Side-chain replacements in a minibinder against a Solirubrobacterales winged helix-turn-helix transcriptional regulator

Target sequence: MGVSEAQQVDPVPVQATVLIARVARVVRQRFEQVLTPLGLRQRHVVALSYLRGHGPTAQQQLADRLRMDASSMVCLLNELEESELVVRHRDRSDRRRGVVELSPRGELALCEVDQALQIVEDEVLGRLASSERGTLRRLLAKLELGEPDWGLIAGEV

Starting binder sequence: SKAKSNYVGTLLLYLIAQDKLEAAYARARRALARYRAAQSLSDRARRRARREFRRENRIFMAWPDFVRELEGELQQAYEDWERAQ

The two are predicted to dock like this:
Amino acid sequence: MGVSEAQQVDPVPVQATVLIARVARVVRQRFEQVLTPLGLRQRHVVALSYLRGHGPTAQQQLADRLRMDASSMVCLLNELEESELVVRHRDRSDRRRGVVELSPRGELALCEVDQALQIVEDEVLGRLASSERGTLRRLLAKLELGEPDWGLIAGEV
Amino acid sequence: SKAKSNYVGTLLLYLIAQDKLEAAYARARRALARYRAAQSLSDRARRRARREFRRENRIFMAWPDFVRELEGELQQAYEDWERAQ
Repeated sequence: MGVSEAQQVDPVPVQATVLIARVARVVRQRFEQVLTPLGLRQRHVVALSYLRGHGPTAQQQLADRLRMDASSMVCLLNELEESELVVRHRDRSDRRRGVVELSPRGELALCEVDQALQIVEDEVLGRLASSERGTLRRLLAKLELGEPDWGLIAGEV
Repeated sequence: SKAKSNYVGTLLLYLIAQDKLEAAYARARRALARYRAAQSLSDRARRRARREFRRENRIFMAWPDFVRELEGELQQAYEDWERAQ
């Protein structure tokens, strides 16, 4: 008797939409934080992952994928090359173009990233049984509300 | 594995793009509010506020289609990863 009500964790009395927003913020923070001990930023991982999947890639193509301008991409690639995660060389058919390739060390770094991100998943969902995780995913997918109306009223201007 | 790396990379790019979309939207909303407030100001001030809003809105509008594309890619990458396990 004395265990049921006094020791039971009651749900916070807030709307489910508030709970969703709070969880989303924690998840975003954890994804970013888990990369810090590896010396990596999210854009580093995106670039490395792209190179692993596509092989040697033109620098401009990588910039286009990440929606980065040329100078920002040069800075990103300098950081990756300084850490020996990529190698840059000139395109054999057009020496004005740089080509970027994932290094063996970059492959290992991605393996560490994969493990770190799995830990975040397990931490966030750790209190849920496997069936509950599946149910949660289905319920969240069911909430597909269509695209937000981003409607800034251009007609007034 | 390549499937997992593709999923991870797509996930993180999607999250980055969402952050950019939300920030661009917020800036465009603030610029719109300033333009609306400028109705009681000089014509020059109104035109400047309108130009700032149009610039911010154009930057914002570049993101929704990209985010939608990434959502589709993320779903496909997840399915590919599940099949590879």

The 85-residue binder met the target with two helices. Helix 1 lay along a largely nonpolar surface that included target F31, V45, V46 and L117, bordered by R28, R43 and R65. Helix 2 reached target R67, R137 and a C-terminal loop bearing E147, W150 and V157. All structures were predicted, and effects on binding were computed from them rather than measured. Each variant was compared with the baseline, the best design up to that point.

V8L with P64M likely made the binder neither tighter nor looser than the starting design. In helix 1, L8 kept the valine's contact with target L117 and also reached D114. In helix 2, M64 lay against target W150, as the proline had. The longer side chains brought no evident gain and were not kept.

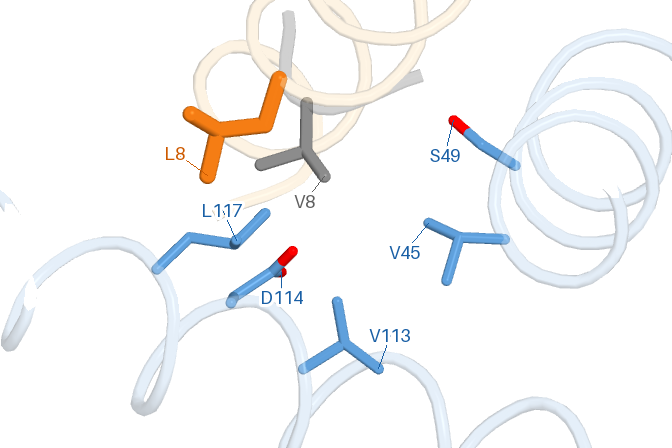
Binder V8L near target D114 and L117, with the old side chain in gray, the new one in orange and target residues in blue. Here and below, any dashes link polar atoms that lie close in one sampled model; the description keeps to bonds found in a majority of the models.

Predicted affinity after K4Y, L12F and P64R stood above that of the baseline. Binder L12 had touched target Q42 and V45, and F12 extended this to L35 and L117. Y4 and R64 retained their predecessors' partners, target D114 and W150. Fuller occupation of a nonpolar patch by the ring was a plausible cause, although no replacement was tested alone. All three entered the baseline.

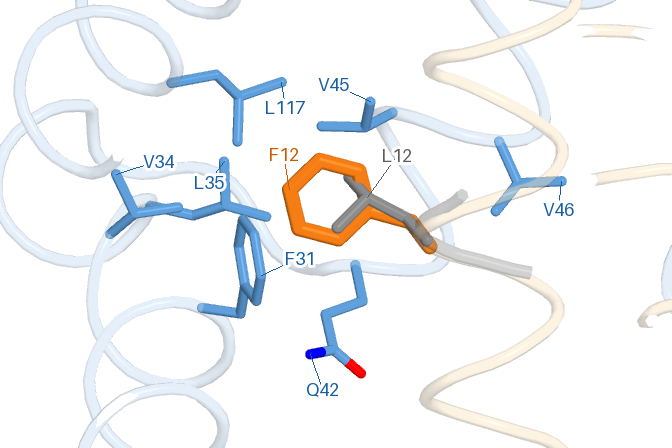
Binder L12F among target L35, Q42, V45 and L117.

With Y25H, R68Y and Y78F in place, the binder was predicted to match the baseline. H25 still rested on target W150, hydrogen-bonded to its backbone and reached L152. Y68 gave up the arginine's salt bridge and only grazed target E147, while F78 preserved the contact with target R137. Gains and losses may have offset each other, and the baseline was retained.

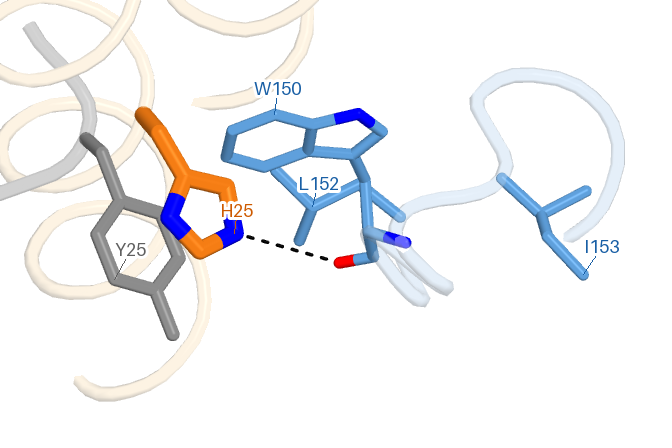
Binder Y25H beside target W150, L152 and I153.

The R54I and R64Y variant was computed to be inconsequential for binding. I54 exchanged a hydrogen bond to the backbone of target V157 for nonpolar contact with that residue. Y64 stayed on target W150 and added E147. This loop seemed to accept either kind of side chain, and neither replacement was adopted.

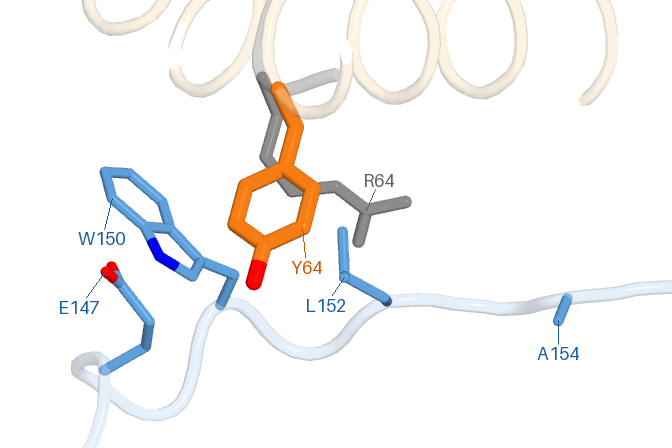
Binder R64Y beside target E147 and W150.

On introduction of L15N and E73R, modelled binding suffered. N15 kept a backbone hydrogen bond to target R28 but lost the leucine's packing against R28 and F31. At binder position 73, a salt bridge with target R65 gave way to neighboring positive charges. Either lost hydrophobic contact or charge repulsion could have been responsible, and both replacements were discarded.

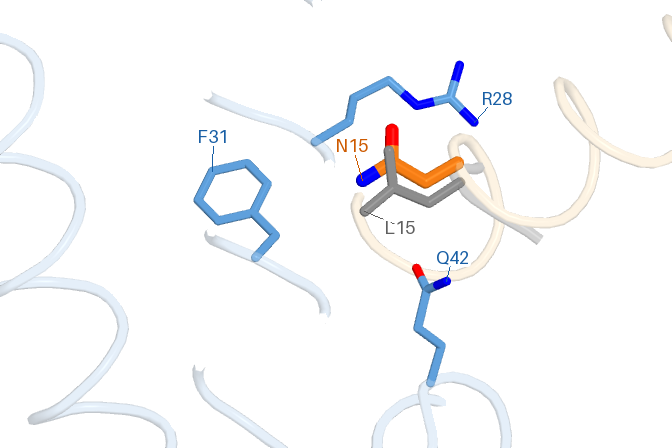
Binder L15N near target R28 and F31.

R29I with F60V was judged neutral for predicted binding. Binder R29 had lacked a stable partner, whereas I29 reached target W150, which the smaller V60 also still touched. Binder A28 and F53 moved onto W150 as L21 and R64 left it, suggesting that contacts around the tryptophan were merely redistributed. The baseline was unchanged.

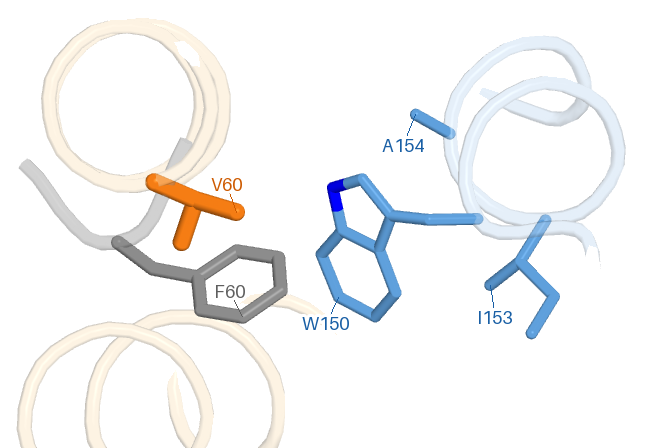
Binder F60V near target W150, I153 and A154.

L13T, I16S and F53M together likely made the binder looser. T13 kept target V46 but lost R65, and S16 kept Q42 but lost R43. M53 touched target A154 instead of V157. Small polar residues in helix 1 probably covered less of the target, including the aliphatic stems of its arginines, although a contribution from F53M could not be excluded. The set was rejected.

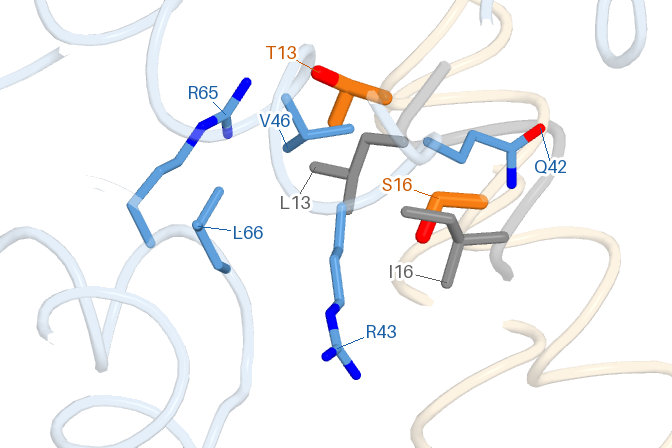
Binder I16S and L13T facing target Q42, R43, V46 and R65.

Computed affinity after D19G and R50E was level with that of the baseline. G19 lost a salt bridge with target R28 but also removed a negative charge near target E32, and binder E22 took up the pairing with R28. E50 barely reached target V157, against which the arginine had rested. Compensation by E22 may explain the tolerance. Neither replacement was retained.

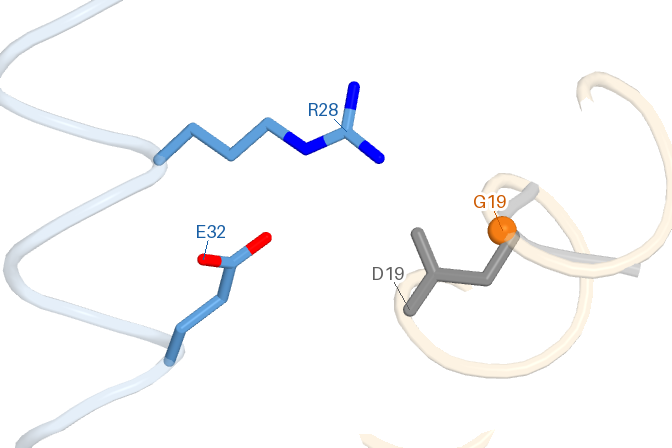
Binder D19G near target R28 and E32.

With L13Y, Y25M and Y78D in place, the binder underperformed the baseline in the predictions. Y13 maintained contact with target V46 and R65, added L66 and hydrogen-bonded to the R65 backbone. M25 remained on target W150, and D78 replaced ring packing against target R137 with a salt bridge. These apparently favorable contacts did not explain the decline, and the variant was dropped.

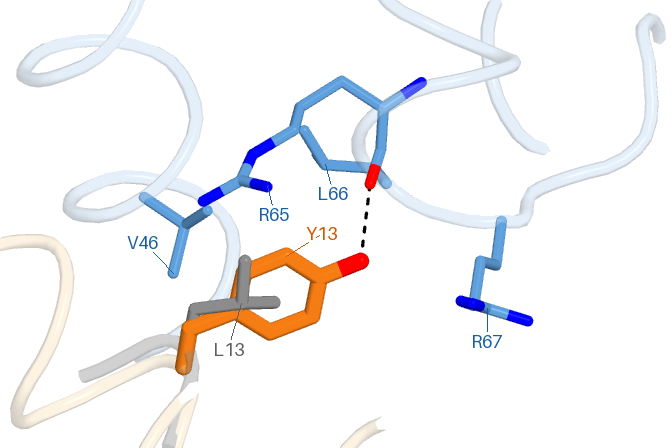
Binder L13Y beside target V46, R65 and L66.

The Y25H and R68Y pair, this time without Y78F, was also computed to be inconsequential. H25 again hydrogen-bonded to the backbone of target W150 and touched L152, while Y68 lay against target E147 without the former salt bridge. Comparison with the earlier triple replacement suggested that the hydroxyl of binder Y78 mattered little. The baseline stood.

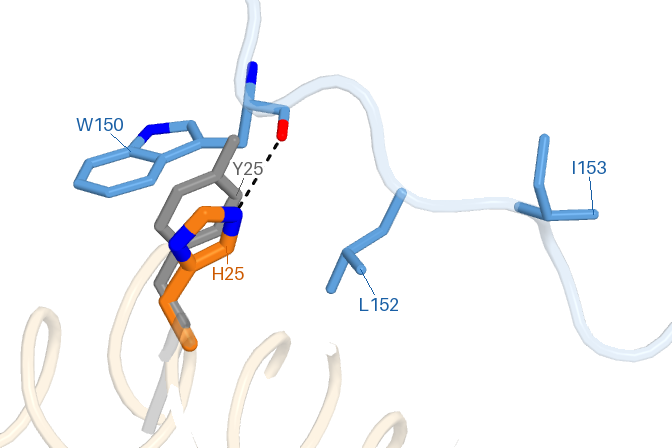
Binder Y25H with target W150 and L152.

With F12M and R29K, modelled binding was essentially unaffected. M12 preserved the contacts with target Q42, V45 and L117 and traded L35 for F31, while K29 only brushed target I153. A long nonpolar side chain thus appeared able to stand in for the aromatic ring at position 12. Neither replacement was carried forward.

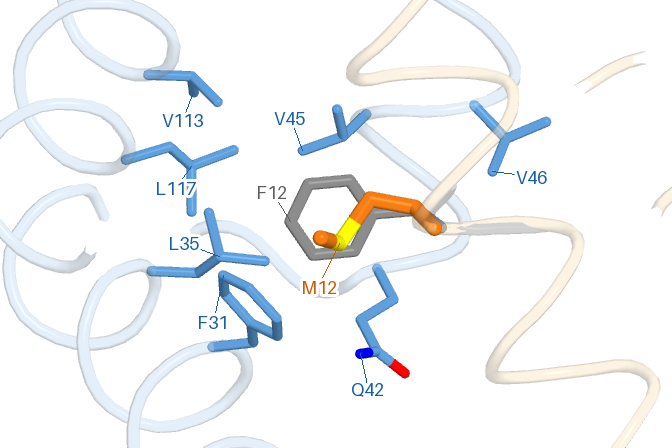
Binder F12M among target F31, L35, Q42, V45 and L117.

G9S with R68Y was judged favorable for predicted binding. Binder G9 had made only marginal contact with target V46 and S49. S9 hydrogen-bonded to the V46 backbone and fitted against S49 and Y50, and neighboring binder T10 gained a hydrogen bond to target R65. Y68 again touched target E147 without a salt bridge. Because R68Y had appeared in neutral variants, the serine was the likelier contributor, but it was not tested alone. Both replacements joined the baseline.

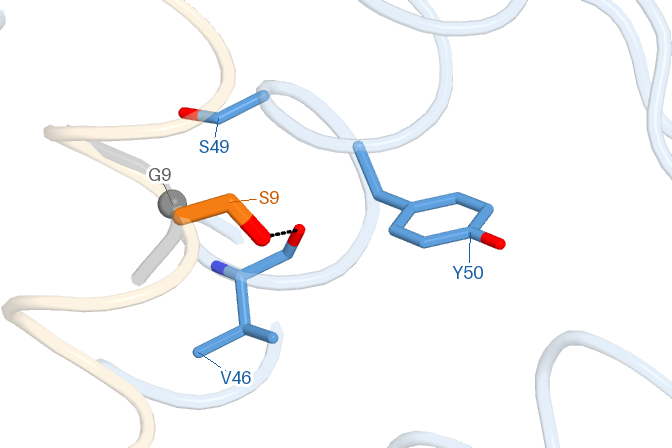
Binder G9S against target V46, S49 and Y50.

S5V with R54L likely left the binder neither tighter nor looser than this new baseline. V5 lost the serine's hydrogen bond and packing with target R52 and met D114 instead, while binder K2 shifted onto R52. L54 had no lasting contact, where the arginine had only skimmed target V157. The binder's N-terminus seemed able to rearrange at little cost. The pair was not kept.

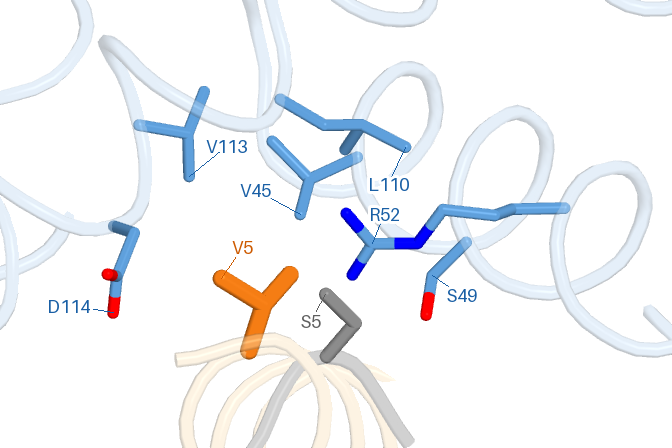
Binder S5V near target R52 and D114, with the old binder superimposed on the new pose.

Expected affinity after F53W and R54K remained level with the baseline. W53 held on to target V157 and exchanged I153 for E156, while K54 barely reached E156 and V157. The larger ring apparently moved the contact along the loop without improving it, and the baseline was retained.

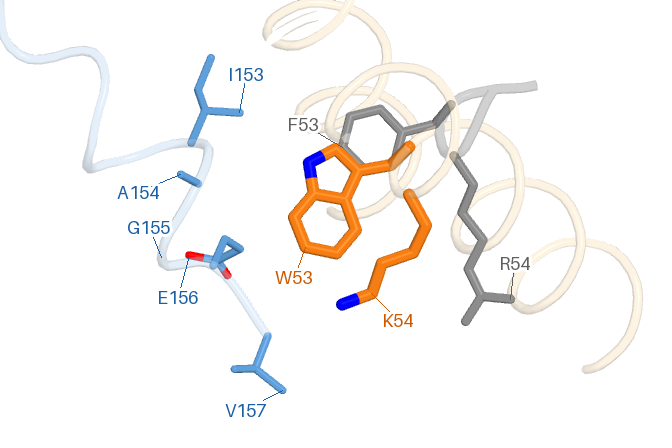
Binder F53W and R54K near target I153, E156 and V157.

With S5Q, E22Q and Y35M in place, the binder was predicted to fall far short of the baseline. Q5 still touched target R52 but lost the hydrogen bond. Q22 gave up the salt bridge with target R28 and contacted W150, and M35 lost the tyrosine's contact with target V157. Binder V8 and S9 also parted from target S49 and Y50, respectively. The R52 hydrogen bond and the Y35 contact had each disappeared in neutral variants, so the lost salt bridge or the accumulation of losses seemed a likelier cause. The variant was rejected.

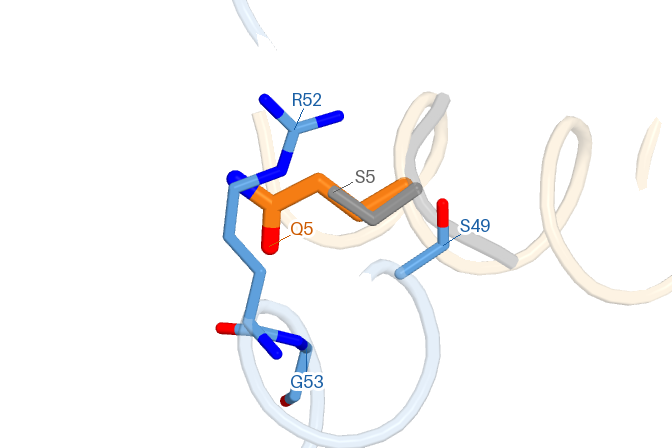
Binder S5Q beside target S49, R52 and G53.

The best design overall carried K4Y, G9S, L12F, P64R and R68Y. It had a confidently modelled interface and was predicted to bind better than the starting design.

Final binder sequence: SKAYSNYVSTLFLYLIAQDKLEAAYARARRALARYRAAQSLSDRARRRARREFRRENRIFMAWRDFVYELEGELQQAYEDWERAQ

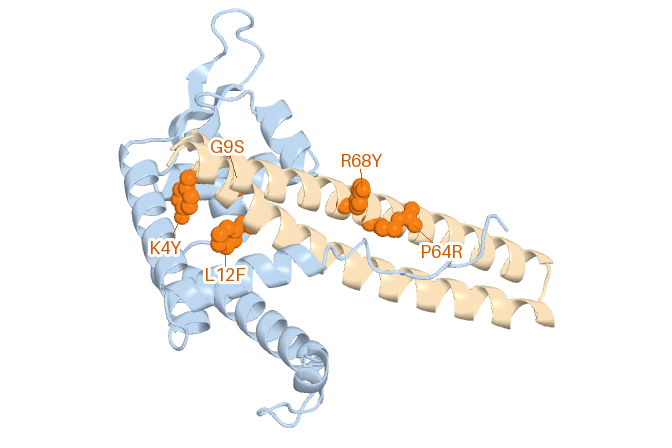
The final complex, with the target in pale blue, the binder in pale orange and side chains that differ from the start as orange spheres.

Taken together, the predictions favored a largely hydrophobic face on binder helix 1. This comprised phenylalanine or methionine at position 12 against target V45 and L117, leucine at 13 against V46 and R65, leucine at 15 against F31, and isoleucine at 16 against Q42 and R43. A small hydrogen-bonding residue at position 9 suited the backbone of target V46. Acidic partners for the target's arginines also appeared useful, with binder E22 or D19 facing R28 and E73 facing R65. Contacts with the target loop from E147 to V157 tolerated varied side chains. The predictions argued against small polar residues at binder positions 13, 15 and 16, a positive charge at 73, and the combinations L13Y/Y25M/Y78D and especially S5Q/E22Q/Y35M. Since every replacement was made alongside others, preferences at individual positions remained inferences.